The target was a Brix domain-containing protein from Candidatus Micrarchaeota.

Target sequence: MAVYITTSKNPSQKTKTLCKAFSKLLPGSLSENRGRKGIEQIFMRAKLLGKSRVMLVYETDSLPSRICFMKIKAHSWEWAGAEIAISKFRVFRIPAELPDEIAANGPRGKEFDVLFDFDKPEGEDFIELRCERKNLSFIHRGKKLMELVL

Starting nanobody (VHH) binder, numbered sequentially along the chain: QVQLVESGGGLVQAGDSLRLACAASGITISNYEMGWFRQAPGKEREYIARINRDGSKTYYADSVKGRYTISRDNAKNTAYLQMNSLKPEDTANYYCAARKQYFEGDDDELYNYWGQGTQVTVSS

Co-folded model of the target and the binder:
């Protein structure tokens, strides 16, 4: 699994901070500035980089408010079935070294597993994405690394 | 091949009304949410209105709320925008758009298909 992370055009610093945190917490991911790229250029960029998903962070009133996903195919792309609504987020201390695997769990775990296209972990040391009805939490060894209120 | 063709634009006086139509081919619009956008010279494209697949829900940007009405006739594969109490600042190229998937937001990138636009000019 690999995610290409970017934003709507002209993102706020808060949105950039969120994308940077995602790039540290989603193994195999890459965050790039939106620049002037249109959707087809984003598709081509993600294909070139071998990413199966694009994660686009959109804003309301200069705050990150929605995450939309593109599914990348050999010659096309399509929007994934759901978006993530965000009311706020908090980044805690993110260690410089983290495992390169992640697993979604909780009542909404399957939903987010499909959105992110996570591979099943092969080992026992992985980042936990705890998927609750109104909350997403990135956790490693019992420590919260980032939390999104949905 | 999917085509959305807008019509009904023109030159009108401030205070007038105008009705735009968006005729679709290559898709069945009952499977799509339909939206209207506009773009004035030198400005970015602006969301105006959206209507869900069966027409039971409509949404409007604050700038046009109360003056514009979006509607659809799925049997004719056509969407409409009724524009009342037109102002010179409503002068723009008006675009019809279609999207298959529901999104909470109306960013133009979320729309799959676009028309070429029809010009509306409102003289002072």
């Amino acid at each position: 699994m690999a995610v290409y992370i970017t934003t709507s055009k002209n993102p706020s610093q808060k949105t950039k901070t969120l994308c940077k945190a995602f790039s540290k917490l989603l193994p195999g991911s890459l965050s790039e500035n939106r620049g002037r790229k249109g959707i087809e250029q984003i598709f081509m960029r993600a294909k070139l980089l071998g990413k199966s998903r694009v994660m686009l962070v959109y804003e309301t009133d200069s705050l990150p408010s929605r995450i939309c996903f593109m599914k990348i195919k050999a010659h096309s792309w399509e929007w994934a079935g759901a978006e993530i609504a965000i009311s706020k987020f908090r980044v805690f201390r993110i260690p410089a070294e983290l495992p390169d695997e992640i697993a979604a769990n909780g009542p909404r775990g399957k939903e987010f597993d499909v959105l992110f296209d996570f591979d099943k972990p092969e080992g026992e040391d992985f980042i936990e994405l705890r998927c609750e009805r109104k909350n997403l939490s990135f956790i490693h060894r019992g420590k919260k690394l980032m939390e999104l209120v949905l | 091949q999917v085509q959305l063709v807008e019509s009904g634009g023109g030159l009108v006086q401030a205070g007038d009304s105008l009705r735009l139509a968006c005729a679709a081919s290559g898709i069945t619009i009952s499977n799509y949410e339909m939206g209207w956008f506009r773009q004035a010279p030198g400005k970015e494209r602006e969301y105006i209105a959206r209507i869900n697949r069966d027409g039971s829900k409509t949404y409007y940007a604050d700038s046009v709320k109360g003056r514009y009405t979006i509607s659809r006739d799925n049997a004719k594969n056509t969407a409409y925008l009724q524009m009342n109490s037109l102002k010179p600042e409503d002068t723009a190229n008006y675009y019809c758009a279609a999207r298959k998937q529901y999104f909470e937001g109306d960013d133009d990138e979320l729309y799959n298909y676009w028309g070429q636009g029809t010009q509306v000019t409102v003289s002072s």

All structures and effects on binding described here were predicted computationally, and none was measured in a laboratory.

## Variant 1

G105S + E109F + N112K altered the binder's CDR3 loop. Glu109 had formed a salt bridge with target Arg34, hydrogen-bonded to Tyr58 and rested against Ile39, while Gly105 and Asn112 only grazed target Arg66 and Trp79, respectively. The variant scored far below the starting design, with no reliable binding pose. Losing the carboxylate at 109 was a plausible cause, although the substitutions were not separated.

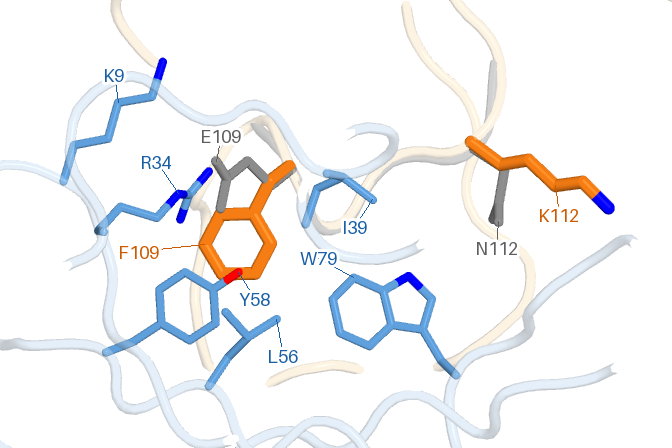
E109F and N112K laid onto the earlier pose near target Arg34, Ile39, Tyr58 and Trp79, with old side chains gray, new ones orange and target residues blue. The close-ups each come from a single predicted structure, whose polar contacts are dashed; the discussion ignores those that don't recur across predictions.

## Variant 2

L110T replaced a leucine that lay against target Tyr58 and Trp79. It scored far below the starting design, and the complex could not be modelled with confidence. Threonine, shorter and more polar, probably covered this aromatic surface poorly.

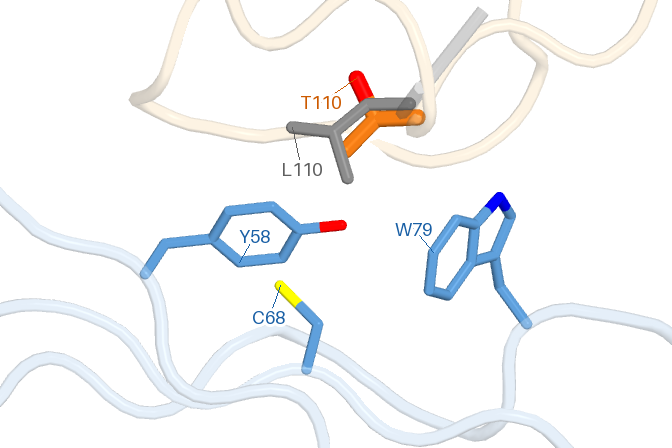
L110T beside target Tyr58, Cys68 and Trp79.

## Variant 3

F103L exchanged a ring that contacted target Cys68, Trp79 and Glu83 for a branched aliphatic group. The result scored far below the starting design and gave no dependable pose. Hydrophobicity alone seemed insufficient here, perhaps because leucine lacks phenylalanine's reach and flat face.

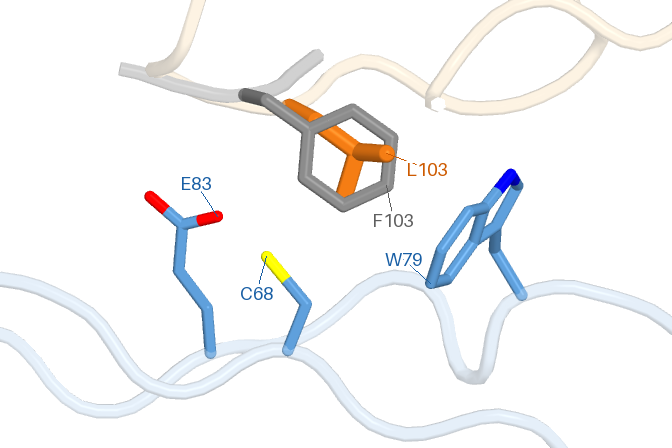
F103L with target Cys68, Trp79 and Glu83.

## Variant 4

In G105S + D107Y + N112D, the most engaged residue replaced was Asp107, which had touched target Tyr58 and formed a salt bridge with Arg66. Gly105 and Asn112 had only marginal contacts. This variant scored above the starting design and became the running best.

Tyr107 lay against target Ser8 and Tyr58 and hydrogen-bonded to Ser8 and the Glu59 backbone. Ser105 and Asp112 remained peripheral, and binder Glu104 no longer had its charge close to that of target Glu83. Broader packing and reduced repulsion may have outweighed the lost salt bridge, but no single substitution could be credited.

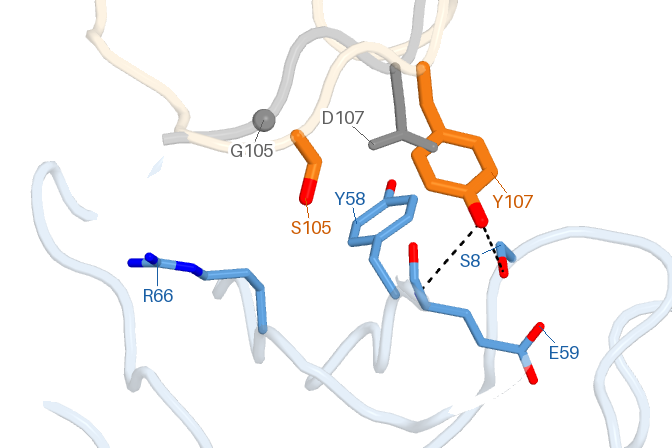
D107Y and G105S near target Ser8, Tyr58, Glu59 and Arg66.

## Variant 5

Y102S + F103V + D112G reduced the size of each side chain. Phe103 had contacted target Cys68 and Trp79, whereas Tyr102 skimmed Glu83 and Asp112 skimmed Trp79. The combination scored below the running best.

Val103 now sat against target Tyr58 and Arg66, the Ser102 backbone hydrogen-bonded to Arg66 and Glu83, and Gly112 made no lasting contact. Binder Ser105 gained a hydrogen bond to the target Glu59 backbone, but Gln101 lost its hold on target Gly81, and Glu104 its packing against Arg66. The new hydrogen bonds apparently did not make up for the lost contacts.

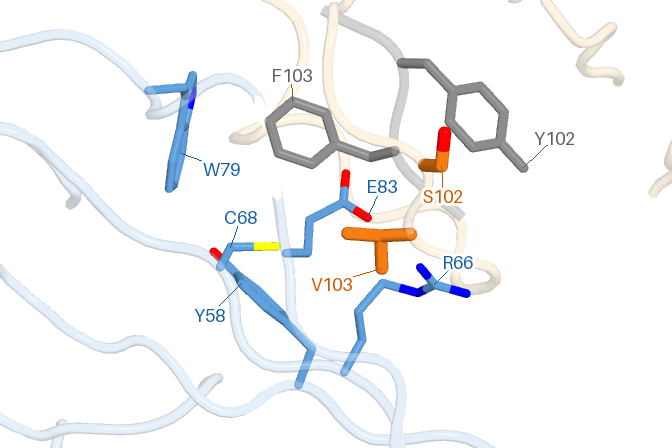
F103V and Y102S among target Tyr58, Arg66, Cys68, Trp79 and Glu83.

## Variant 6

E104L removed the charge from a residue that leaned on target Arg66 and hydrogen-bonded through its backbone to Glu83. It scored below the running best. Leu104 kept both interactions, so the contacts did not explain the decline, though an acidic side chain may be better suited to the neighborhood of an arginine.

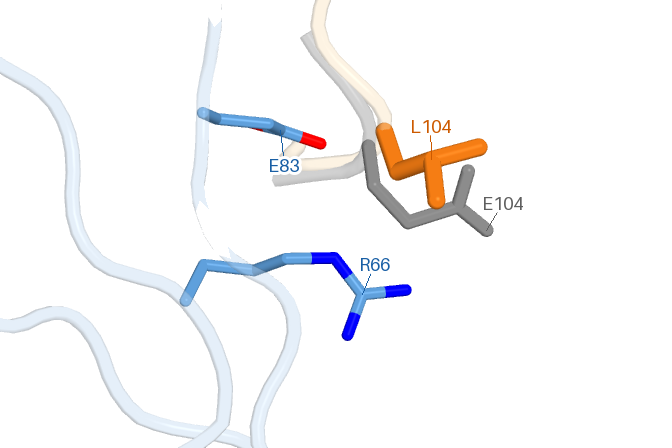
E104L next to target Arg66 and Glu83.

## Variant 7

F103H + E104N + E109G changed the ring against target Cys68 and Trp79, the glutamate beside Arg66 and Glu83, and the glutamate engaging Arg34, Ile39 and Tyr58. The variant scored far below the running best, and its placement was uncertain. A more polar ring or the removal of either negative charge could have been responsible.

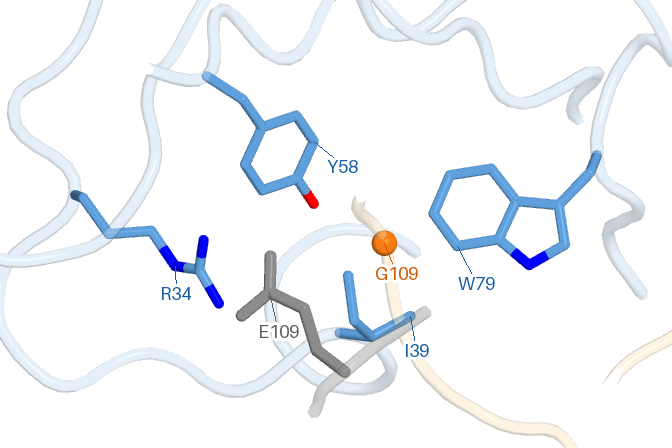
E109G laid onto the earlier pose, with target Arg34, Ile39, Tyr58 and Trp79.

## Variant 8

F103R + Y107R + L110R put arginines where Phe103 had met target Cys68 and Trp79, Tyr107 had met Ser8, Tyr58 and Glu59, and Leu110 had met Tyr58 and Trp79. This scored far below the running best, without a trustworthy pose. Positive charges were probably a poor match for an aromatic patch flanked by target Arg34 and Arg66.

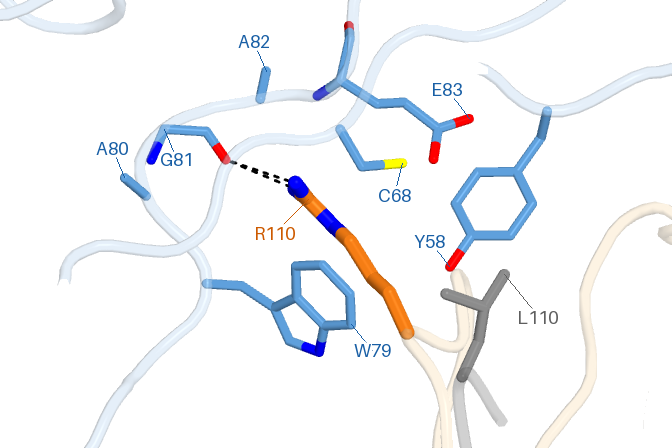
L110R near target Tyr58, Cys68 and Trp79.

## Variant 9

E109F, now alone, replaced the glutamate that paired with target Arg34, hydrogen-bonded to Tyr58 and touched Ile39. It scored far below the running best, and no convincing complex emerged. Phenylalanine can form neither the salt bridge nor the hydrogen bond, and adds bulk. The result suggested that this substitution could have accounted for the outcome of variant 1.

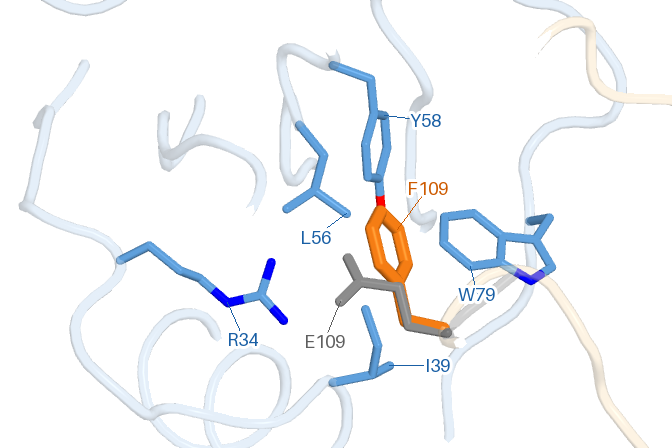
E109F laid onto the earlier pose beside target Arg34, Ile39, Leu56 and Tyr58.

## Variant 10

Q101Y + F103L + Y107D included a change to Gln101, which rested on target Trp79 and Gly81 and hydrogen-bonded to the Gly81 backbone. Phe103 had contacted target Cys68 and Trp79, and Tyr107 had contacted Ser8, Tyr58 and Glu59. The variant scored far below the running best and could not be placed reliably. F103L had been damaging by itself in the starting design, so the other substitutions could not be judged.

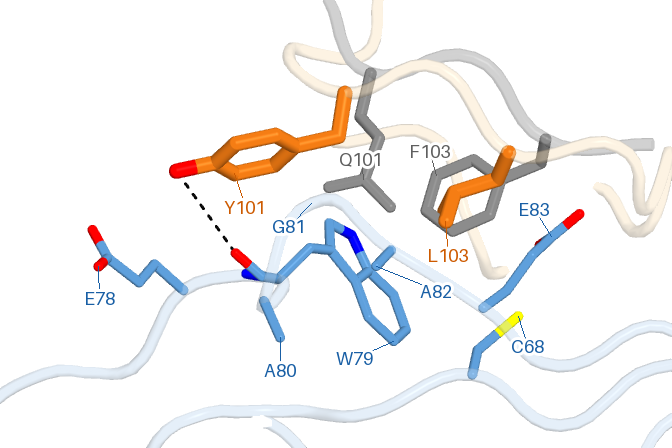
Q101Y and F103L with target Cys68, Trp79, Gly81 and Glu83.

## Variant 11

Q101Y + E104L + Y107D altered the residues facing target Trp79 and Gly81 (position 101), Arg66 and Glu83 (104), and Ser8, Tyr58 and Glu59 (107). It scored far below the running best, with the pose unresolved. E104L alone had cost less, and Asp107 had been compatible with a pose in the starting design. Tyrosine may therefore have been too bulky at 101, although cumulative losses were also possible.

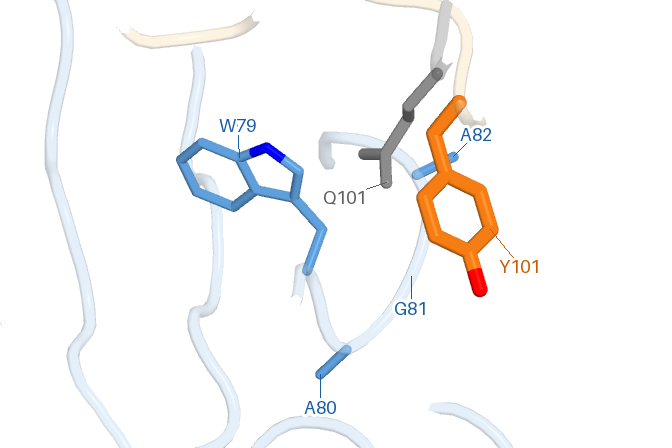
Q101Y alongside target Trp79, Ala80, Gly81 and Ala82.

## Variant 12

Y107W enlarged the aromatic residue that lay against target Ser8 and Tyr58 and hydrogen-bonded to Ser8 and the Glu59 backbone. The substitution scored far below the running best and left the binding mode uncertain. The fused rings of tryptophan may have been too wide for this site.

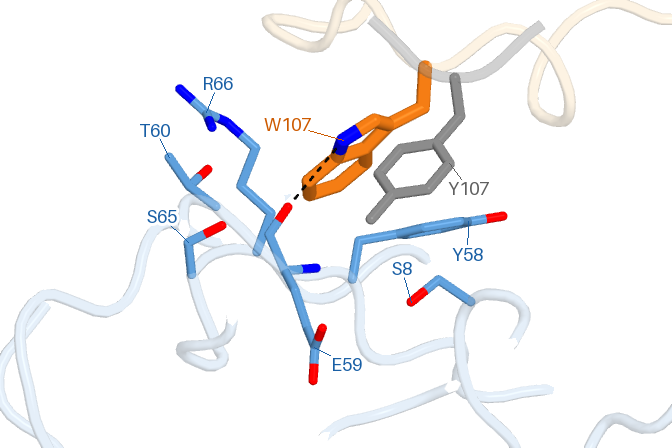
Y107W near target Ser8, Tyr58, Glu59 and Arg66.

## Variant 13

Q101T shortened the side chain that touched target Trp79 and Gly81 and hydrogen-bonded to the Gly81 backbone. It scored about level with the running best and was not carried forward. Thr101 kept the packing without the hydrogen bond, suggesting that this bond contributed little to predicted binding.

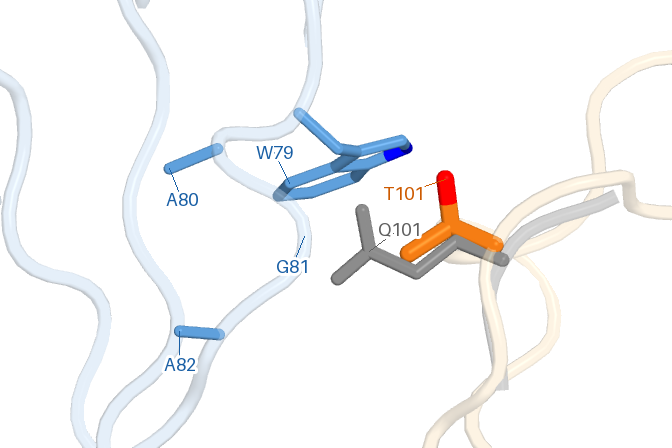
Q101T beside target Trp79 and Gly81.

## Variant 14

Y107I placed an aliphatic residue where the tyrosine had engaged target Ser8, Tyr58 and Glu59. This variant scored far below the running best, and no pose was well supported. Isoleucine offered neither tyrosine's flat ring nor the original aspartate's charge, and its branching near the backbone may have strained the loop.

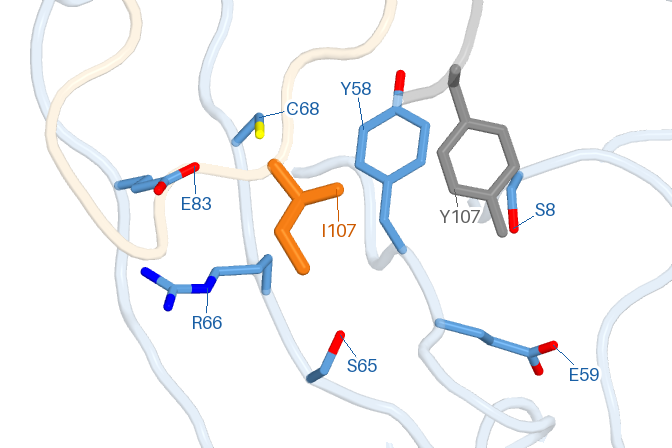
Y107I laid onto the earlier pose, with target Ser8, Tyr58, Glu59 and Arg66.

## Variant 15

Y107F removed only the hydroxyl from the tyrosine that contacted target Ser8 and Tyr58 and hydrogen-bonded to Ser8 and the Glu59 backbone. It scored above the running best and took its place.

Phe107 lay against target Tyr58 and Arg66. Binder Ser105 gained side-chain and backbone hydrogen bonds to target Glu83, which Phe103 now also touched, while Leu110 lost contact with target Tyr58. The tyrosine's hydrogen bonds were thus dispensable, and releasing them may have let the loop settle toward Glu83.

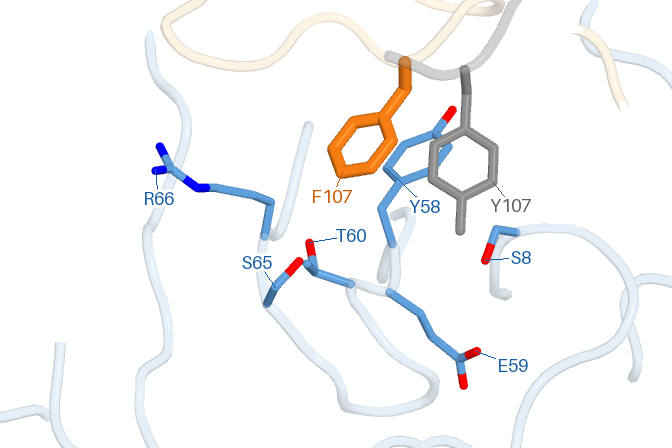
Y107F among target Ser8, Tyr58, Glu59 and Arg66.

## Variant 16

E109D took a methylene group from the acidic residue that engaged target Arg34, Ile39 and Tyr58. The variant scored above the running best and was carried forward.

Asp109 retained the salt bridge, the hydrogen bond and the packing, while binder Leu110 lost a contact with target Cys68. The contacts offered no clear reason for the gain, but a shorter side chain might hold the same interactions with less loss of flexibility.

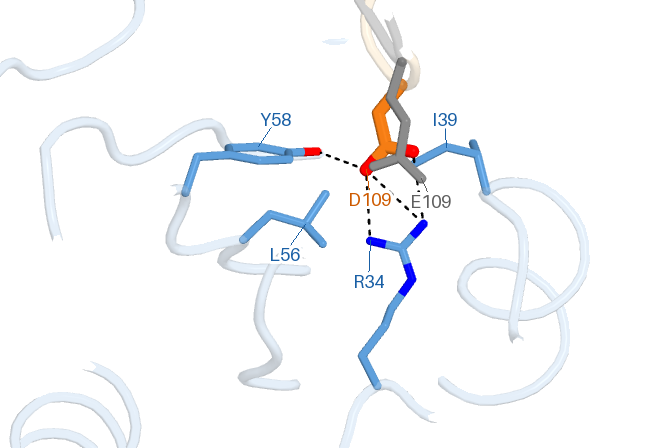
E109D with target Arg34, Ile39, Leu56 and Tyr58.

## Variant 17

I29F changed a CDR1 residue that had no persistent contact with the target. It scored far below the running best.

Phe29 made no stable contact either, yet the pose shifted. Binder Lys100 engaged target Trp77 and Trp79, while Phe103 lost target Trp79 and Glu83, and Glu104 lost its backbone hydrogen bond to Glu83. The larger residue may have disturbed packing within the nanobody and indirectly repositioned CDR3.

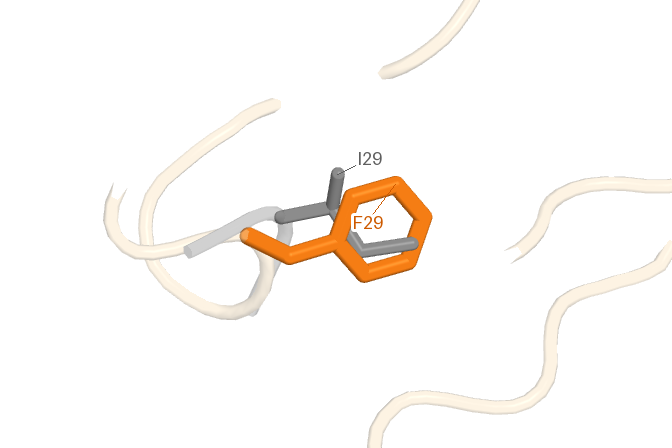
I29F with the old binder laid onto the new pose and no target residue near enough to be drawn.

## Final design and target preferences

The best design overall was variant 16, which carried G105S + D107F + E109D + N112D relative to the starting design. It scored far above that design, and its interface was predicted with confidence.

Final sequence: QVQLVESGGGLVQAGDSLRLACAASGITISNYEMGWFRQAPGKEREYIARINRDGSKTYYADSVKGRYTISRDNAKNTAYLQMNSLKPEDTANYYCAARKQYFESDFDDLYDYWGQGTQVTVSS

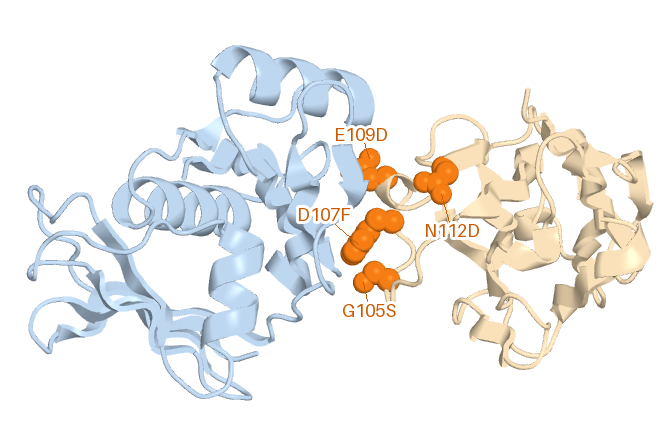
The whole final complex, with the target pale blue, the binder pale orange and side chains that differ from the start as orange spheres.

The predictions favored a CDR3 that combined hydrophobic packing on target Tyr58 and Trp79 with acidic residues facing the nearby arginines. Phe103 against target Trp79 and Glu83, and Leu110 against Trp79, were preferred to the alternatives tried. At 107, facing target Tyr58 and Arg66, a single aromatic ring did best, with phenylalanine ahead of tyrosine. Position 109 called for a carboxylate, preferably aspartate, to reach target Arg34 and Tyr58.

Glutamate was favored at 104, where it formed a salt bridge with target Arg66 in the final model. Ser105 hydrogen-bonded to target Glu83, although neither its contribution nor that of Asp112 was isolated. Position 101 accepted glutamine or threonine against target Trp79.

The predictions argued against smaller side chains at 103 or 110, tryptophan or isoleucine at 107, removal of the charge at 104 or 109, and a cluster of arginines over the aromatic patch. They also disfavored phenylalanine at 29, even though that position lay outside the interface.